A leucine on one helix of a putative nucleotidyltransferase from Desulfosporosinus offers a greasy knob for a binder to close around. This protein is our target, and the binder is a helical miniprotein of 84 residues.

Target sequence: MKGGIRITSIETKLLHRLEHLDEGQKNELLEFADGLIKSKGLPPVQDVLSLEDIKNTIVPYCTEYPIRKIGIFGSYARGEADEESDIDLVIEFDGEIGLLAFSGLKARLETSLKRKVDLAEPVTMFERIRTNMEKEVIVIYEKNNNDTCS

Starting binder: NIFEALFKRLKKAPPKNITAAADEFIDAFEEIVEELEPPSEDIREAIRYLDRLHNWVKRNLEDEKERKRLFAKLRRIFLRMGSR

In silico complex, binder last:
């Protein structure tokens, strides 16, 4: 909640009405507002991505690349992200990936998420940074182990 | 040039010290690259040496855990060069 913000009478009335709506009804209002913005020739509003949206976007890549585990940390994991926030991802591989393929993965994620992505590996993090990341990380994909000795 | 001098030093490392020598080389390489101004021929040359180093580590380090760790360092450096 923003202390000291100035809200007009109309905005206050809108907030009070939202208290009576379910999530589906709120989504209908968002669509209507987006339509008005578009009709004025204005660019679309860019919202903060939900963790679920980020997960659903990333998971398809996890079958294409030799990814064992991937998680979100930083401002998105702490619920502190804004429209300008980078998406911080920590990734572990269970197979070889070259320099170009790794860079390509980052670029493809940025295209799909329409956000700058900071892609890091735990083994290269300074210990203090890795420890802080591990306290907040939200794992969004982890491969089941293949048992080749069964 | 400076990358060639560093790589020559790495190739001289005794076999028992090869992982530590590679670590030192990568750290020195990263420091030099951080001071380069993009876009430049020096950045493109650095990329060529990064590829040589990747191949050298692949062929000369037998310890899979250390090899994977050094590859991750090389990937981090490559991303930073591309984002500059």
């Amino acid at each position: 909640m923003k202390g000291g913000i100035r809200i007009t009478s109309i905005e206050t009335k809108l907030l009070h009405r939202l208290e009576h709506l379910d999530e589906g009804q709120k989504n209908e209002l968002l669509e209507f507002a987006d339509g008005l913005i578009k009709s004025k020739g204005l660019p679309p509003v860019q919202d903060v991505l939900s963790l679920e949206d980020i997960k659903n976007t990333i998971v398809p890549y996890c079958t294409e690349y030799p990814i064992r585990k991937i998680g979100i940390f930083g401002s998105y994991a702490r619920g502190e992200a804004d429209e300008e926030s980078d998406i911080d991802l920590v990734i572990e591989f269970d197979g070889e990936i070259g320099l170009l393929a790794f860079s390509g993965l980052k670029a493809r994620l940025e295209t799909s998420l329409k956000r700058k992505v900071d892609l890091a590996e735990p083994v290269t993090m300074f210990e203090r940074i890795r420890t802080n990341m591990e306290k907040e990380v939200i794992v969004i994909y982890e491969k089941n182990n293949n048992d080749t000795c069964s | 040039n400076i990358f060639e001098a560093l790589f020559k030093r790495l190739k001289k490392a005794p076999p028992k010290n090869i992982t530590a020598a590679a670590d030192e080389f990568i750290d020195a390489f990263e420091e030099i690259v951080e001071e380069l101004e993009p876009p430049s021929e020096d950045i493109r040359e650095a990329i060529r040496y990064l590829d040589r180093l990747h191949n050298w580590v692949k062929r000369n380090l037998e310890d899979e855990k250390e090899r994977k760790r050094l590859f991750a360092k090389l990937r981090r450096i490559f991303l930073r060069m591309g984002s500059r």

Every verdict on binding here comes from a computed assessment of a predicted structure, and nothing is measured.

That leucine is L99. Binder helix 3 meets it with L50 and H54, while helix 4 lies across it and neighbouring L100, F102 and S103, reaching K106, E121 and T124. Throughout, residues numbered 93 and above are the target's, and all mutations are in the binder. Each round starts from the parent sequence, the best design so far.

Round 1 combines R69L, L74H, R75L and F78W. R69 grazes V123, L74 grazes L99, and F78 rests on L99, L100 and S103. R75 lies against I97, L99 and F102, hydrogen-bonds to the I97 backbone and forms a salt bridge with E121. The set is predicted to be severely damaging, and no reliable complex emerges. Leucine cannot make arginine's polar bonds, a plausible cause, though any of the mutations could contribute.

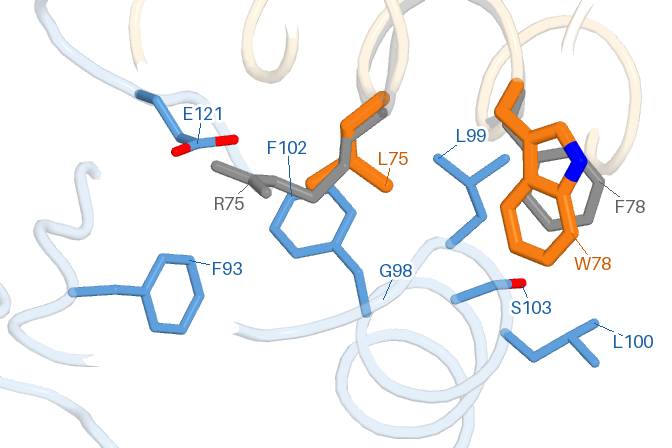
R75L and F78W overlaid on the parent pose near L99, F102 and E121, with old side chains gray, new ones orange and target residues blue. Here and below, any dashes link polar atoms that lie close in one sampled model; a bond that most other predictions lack is treated as absent in the text.

Round 2 changes that arginine alone, with R75E. The variant is predicted to bind far more weakly and cannot be placed with confidence. Glutamate probably repels E121, and its side chain cannot donate the hydrogen bond to I97.

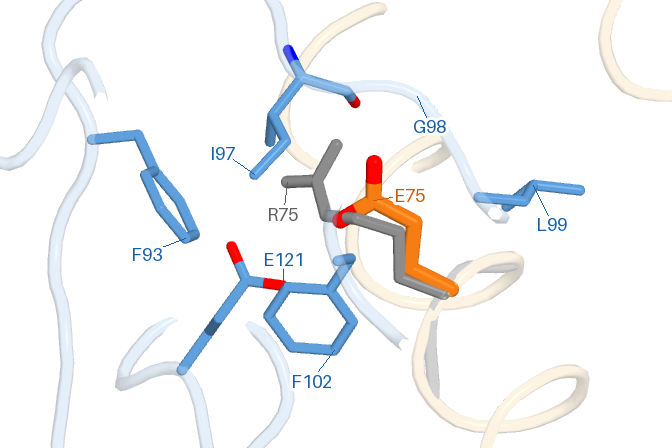
R75E overlaid on the parent pose near I97, F102 and E121.

In round 3, F78V shrinks the side chain covering L99, L100 and S103. This is predicted to be tolerated, and the parent sequence stays. V78 touches only L99 and L79 leaves S103, but R75 gains F93 and L79 gains L119, perhaps in compensation.

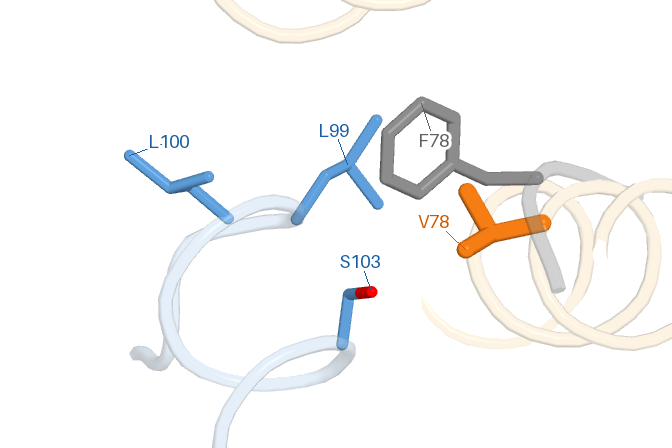
F78V beside L99, L100 and S103.

Round 4 brings H54F, replacing a histidine that leans on L99. Predicted binding is far tighter, and the mutation joins the parent sequence. F54 covers G98 as well as L99, and its larger, nonpolar ring likely suits this greasy surface better.

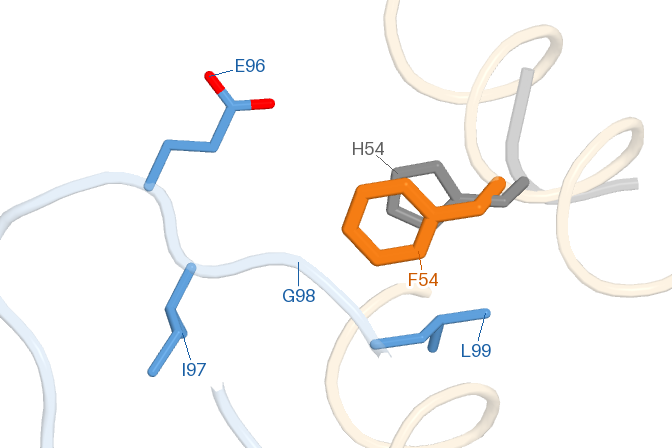
H54F beside G98 and L99.

Round 5 tries F54I, A72I, R76Q and L79I. Besides F54 on G98 and L99, this alters A72 against E121, R76 at the edge of T124, and L79 on F102, S103 and K106. The combination is predicted to be very damaging, leaving no dependable pose. Losing the ring or crowding position 72 could be responsible.

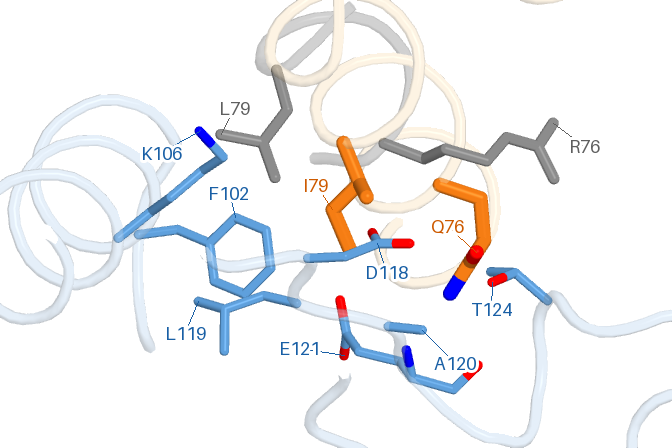
L79I and R76Q overlaid on the parent pose near F102, K106 and T124.

Round 6 makes D51E, A72I, R75Q and F78H. D51 brushes L99, A72 sits against E121, and R75 and F78 hold their original contacts. Much weaker binding is predicted, with no convincing placement. Neutral glutamine cannot form the E121 salt bridge, which may explain part of the loss.

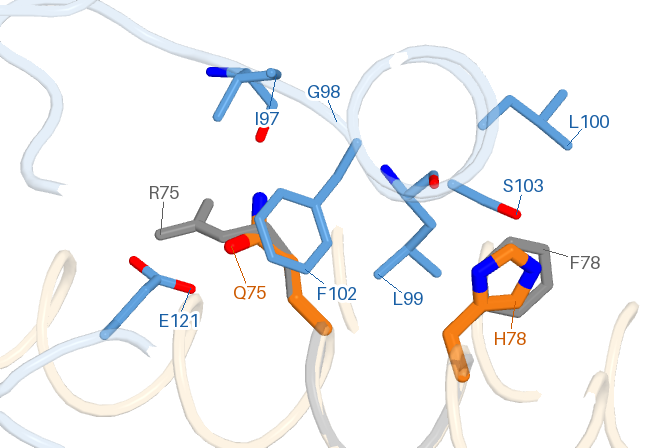
R75Q and F78H overlaid on the parent pose near L99, L100 and E121.

Round 7 introduces K16E, D51E, K68H and L79V. Neither lysine has a lasting target contact, D51 brushes L99, and L79 meets F102, S103 and K106. The set is predicted to be advantageous, and all four are carried forward. Contacts at these positions are unchanged, so they do not explain the gain.

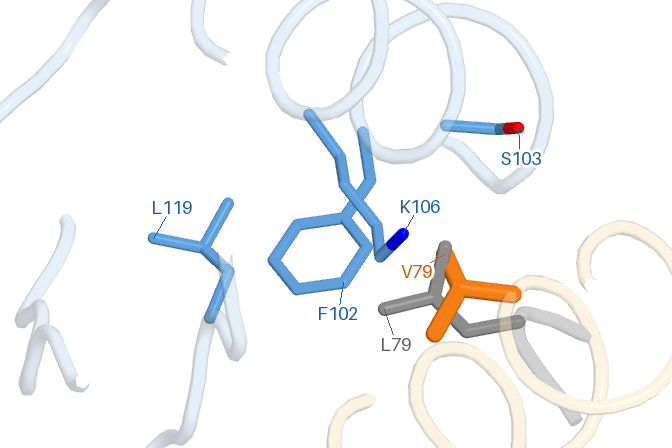
L79V beside F102, S103 and K106.

In round 8, R76Q replaces an arginine that hydrogen-bonds to the T124 backbone. Predicted binding holds level, and the mutation is not kept. Q76 bonds to the L119 backbone instead, apparently an even trade.

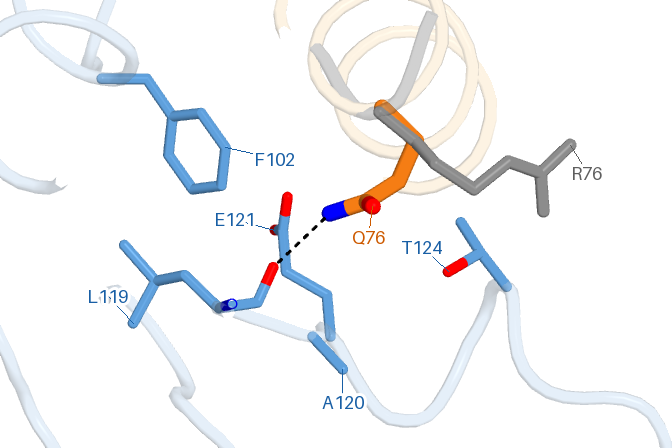
R76Q near L119 and T124.

Round 9 tests I2N, on helix 1 and off the interface. It is predicted to be tolerated, leaving the parent sequence as it is. Asparagine likewise finds no target partner.

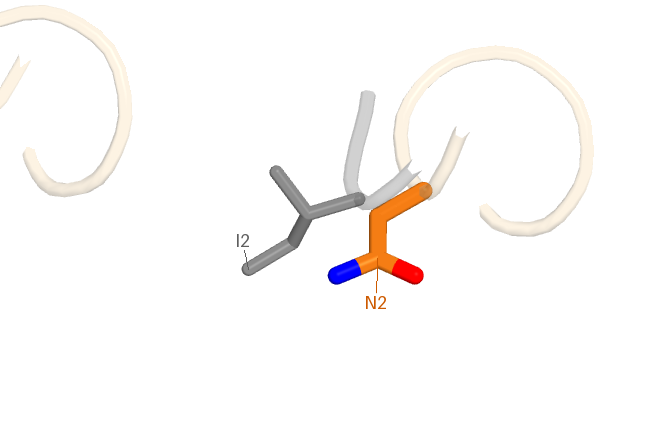
I2N, with no target residue close enough to draw.

Round 10 combines L50E, K73R, L74I and R76D. L50 presses on L99, K73 and L74 skim T124 and L99 respectively, and R76 bonds to the T124 backbone. The variant is predicted to bind more weakly. E50 and I74 touch L99, R73 is free, and D76 meets T124 without the hydrogen bond. F54 slips from L99 toward E96 and I97, K58 loses a salt bridge to E96, and R69 leaves V123, although R75 gains F93. A charge beside hydrophobic L99 may be what unsettles the interface.

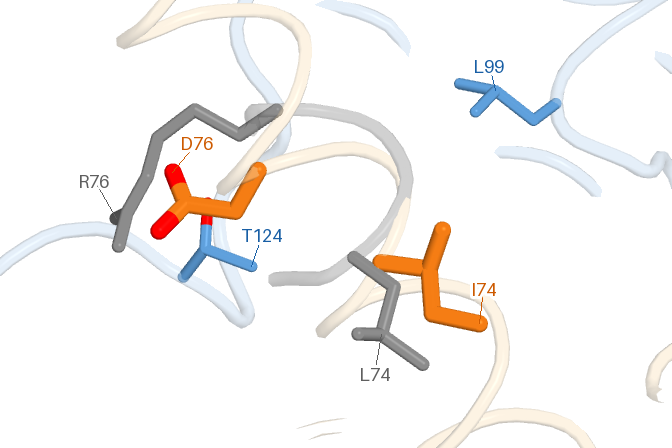
R76D and L74I near T124 and L99.

Round 11 makes E24R, W56H, R76Q and M81A. Only R76 engages the target, through the T124 backbone. Tighter binding is predicted, and this becomes the parent sequence. Q76 hydrogen-bonds to T124, H68 settles on V123, and L50 eases away from L99. Since R76Q alone is neutral in round 8, the gain probably depends on its companions, perhaps through a shift in helix packing.

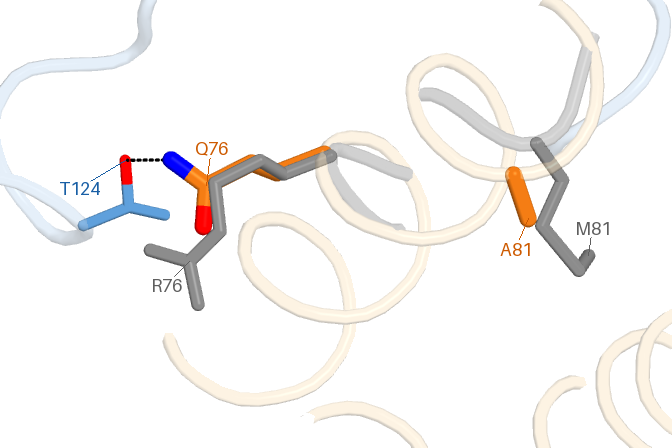
R76Q and M81A, shown with T124.

Round 12 changes four residues outside the interface: L10V, D27K, E35V and E41D. They are predicted to be tolerated but are not retained. None of the replacements engages the target either.

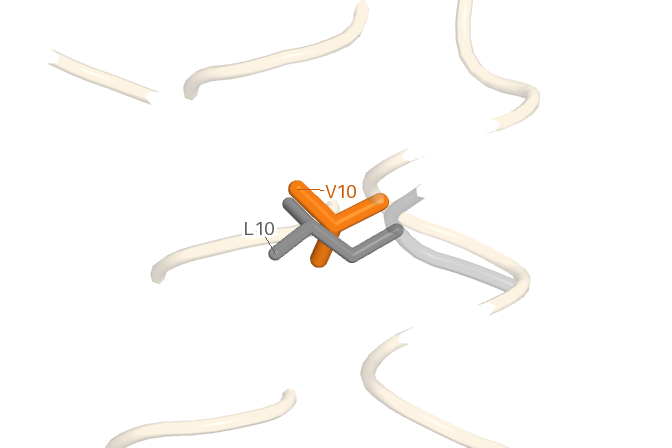
L10V, with no target residue in drawing range.

Round 13 brings L50R, F54Y, R69S and K73L. F54 covers G98 and L99, R69 rests on V123, and L50 and K73 lightly touch L99 and T124 respectively. Predicted binding is far weaker, and no trustworthy pose remains. Added charge and a hydroxyl near L99 are plausible causes, as is shortening R69.

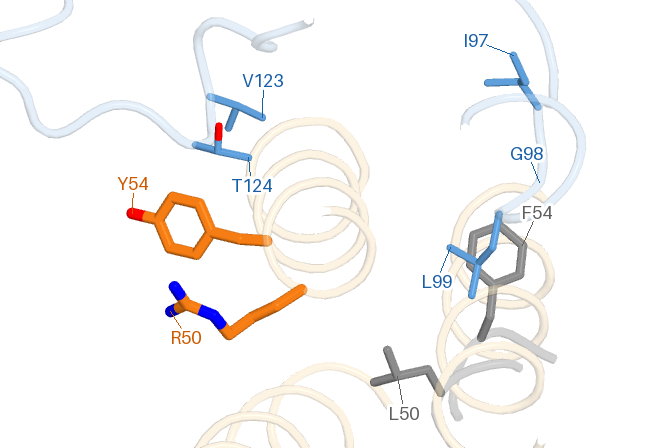
F54Y and L50R overlaid on the parent pose near G98 and L99.

In round 14, F71N replaces a helix 4 residue with no persistent target contact. The mutation is predicted to be damaging. N71 makes no such contact either, so the interface offers no explanation; the phenylalanine may support the binder's own fold.

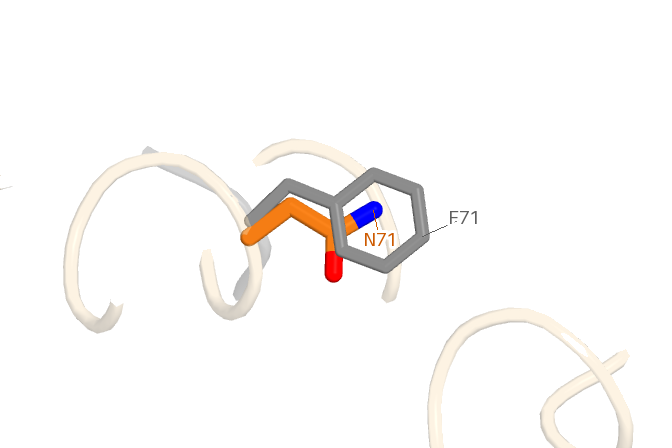
F71N, with no target residue near enough to show.

Round 15 tests N1S at the binder's first residue, which does not engage the target. Predicted binding is essentially unchanged, and N1 stays. Serine remains just as uninvolved.

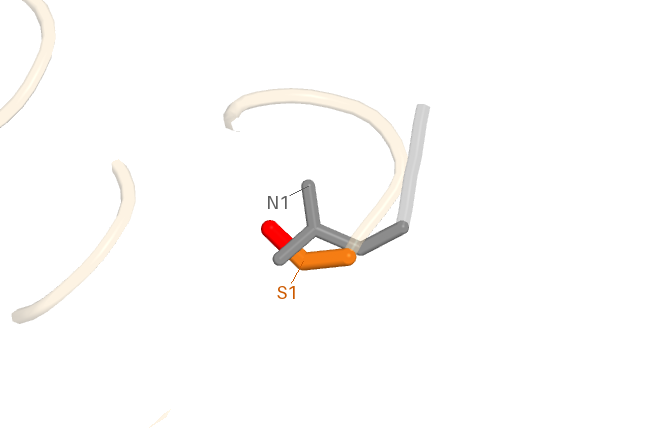
N1S, with no target residue in drawing range.

Round 16 tries E51D, K73R, R75S and F78L. E51 skims L99 and L100, K73 skims T124, R75 spans I97, L99, F102 and E121, and F78 covers L99, L100 and S103. The set is predicted to be heavily damaging, with no reliable placement. Serine is short and uncharged, so losing R75 is again the likeliest reason.

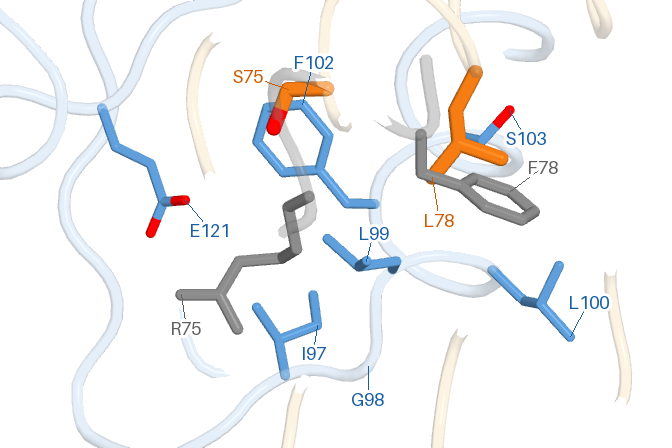
R75S and F78L near I97, L99, F102 and E121.

Round 17 combines K58Y, R69E, L74I and Q76A. K58 forms a salt bridge with E96, R69 rests on V123, L74 grazes L99, and Q76 hydrogen-bonds to T124. This variant is predicted to bind much more weakly. Y58 and A76 scarcely reach their partners and H68 leaves V123, though E69 keeps V123 and I74 presses on L99. The lost polar bonds probably outweigh the added packing.

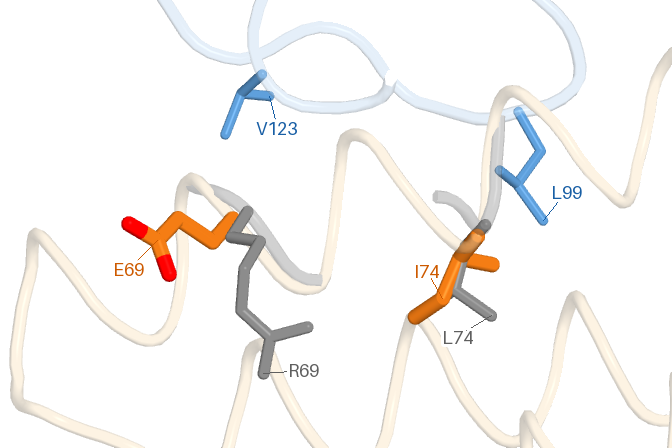
R69E and L74I near V123 and L99.

Round 18 makes N1S, I2N, K58S and S83A, where only K58 holds the target, at E96. The set is predicted to be damaging. S58 keeps a hydrogen bond to E96 but no salt bridge, and the others stay clear. Because N1S and I2N are each tolerated alone, the lost charge pair is the likely cause, though S83A is not ruled out.

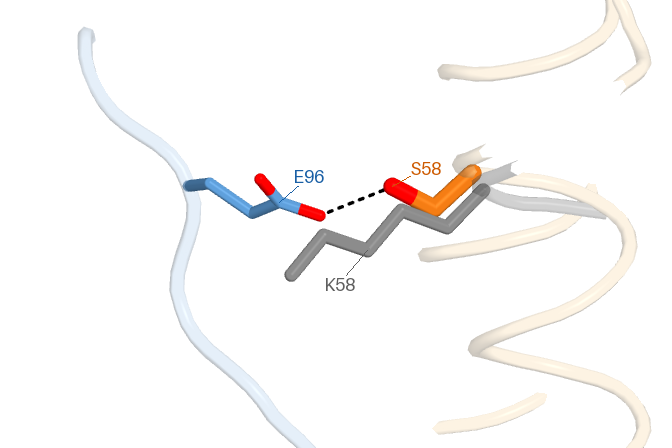
K58S beside E96.

The best design overall comes from round 11. It carries K16E, E24R, D51E, H54F, W56H, K68H, R76Q, L79V and M81A, has a confidently modelled interface, and is predicted to bind far more tightly than the start.

Final binder: NIFEALFKRLKKAPPENITAAADRFIDAFEEIVEELEPPSEDIREAIRYLERLFNHVKRNLEDEKERHRLFAKLRQIFVRAGSR

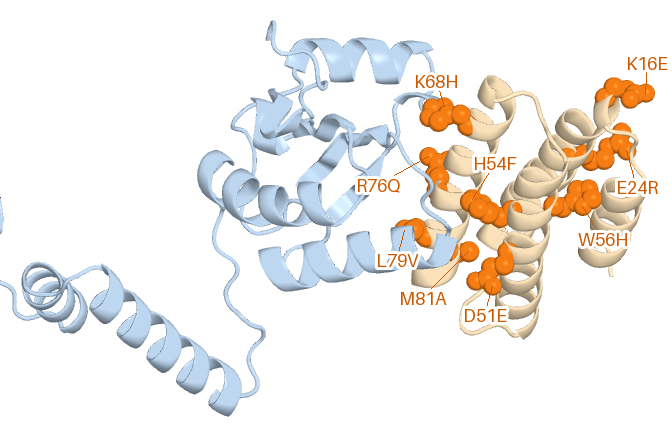
The final complex, with the target pale blue, the binder pale orange and side chains that differ from the start as orange spheres.

For this target, the predictions favor arginine at binder position 75, whose long stem lies on hydrophobic residues while its tip reaches the I97 backbone and E121. They also favor phenylalanine at 54 over G98 and L99. Single mutations support both choices. Less directly, they favor lysine at 58 opposite E96 and a hydrogen-bond donor, glutamine or arginine, at 76 near T124.

Positions 78 and 79 supply hydrophobic cover along the target helix, and valine appears sufficient at either. H68 and R69 rest on V123, and a small alanine at 72 fits against E121. The predictions argue against replacing R75 or swapping F71 for a small polar residue and, on the evidence of combined mutations only, against removing the charge at 58 or putting one at 50 beside L99.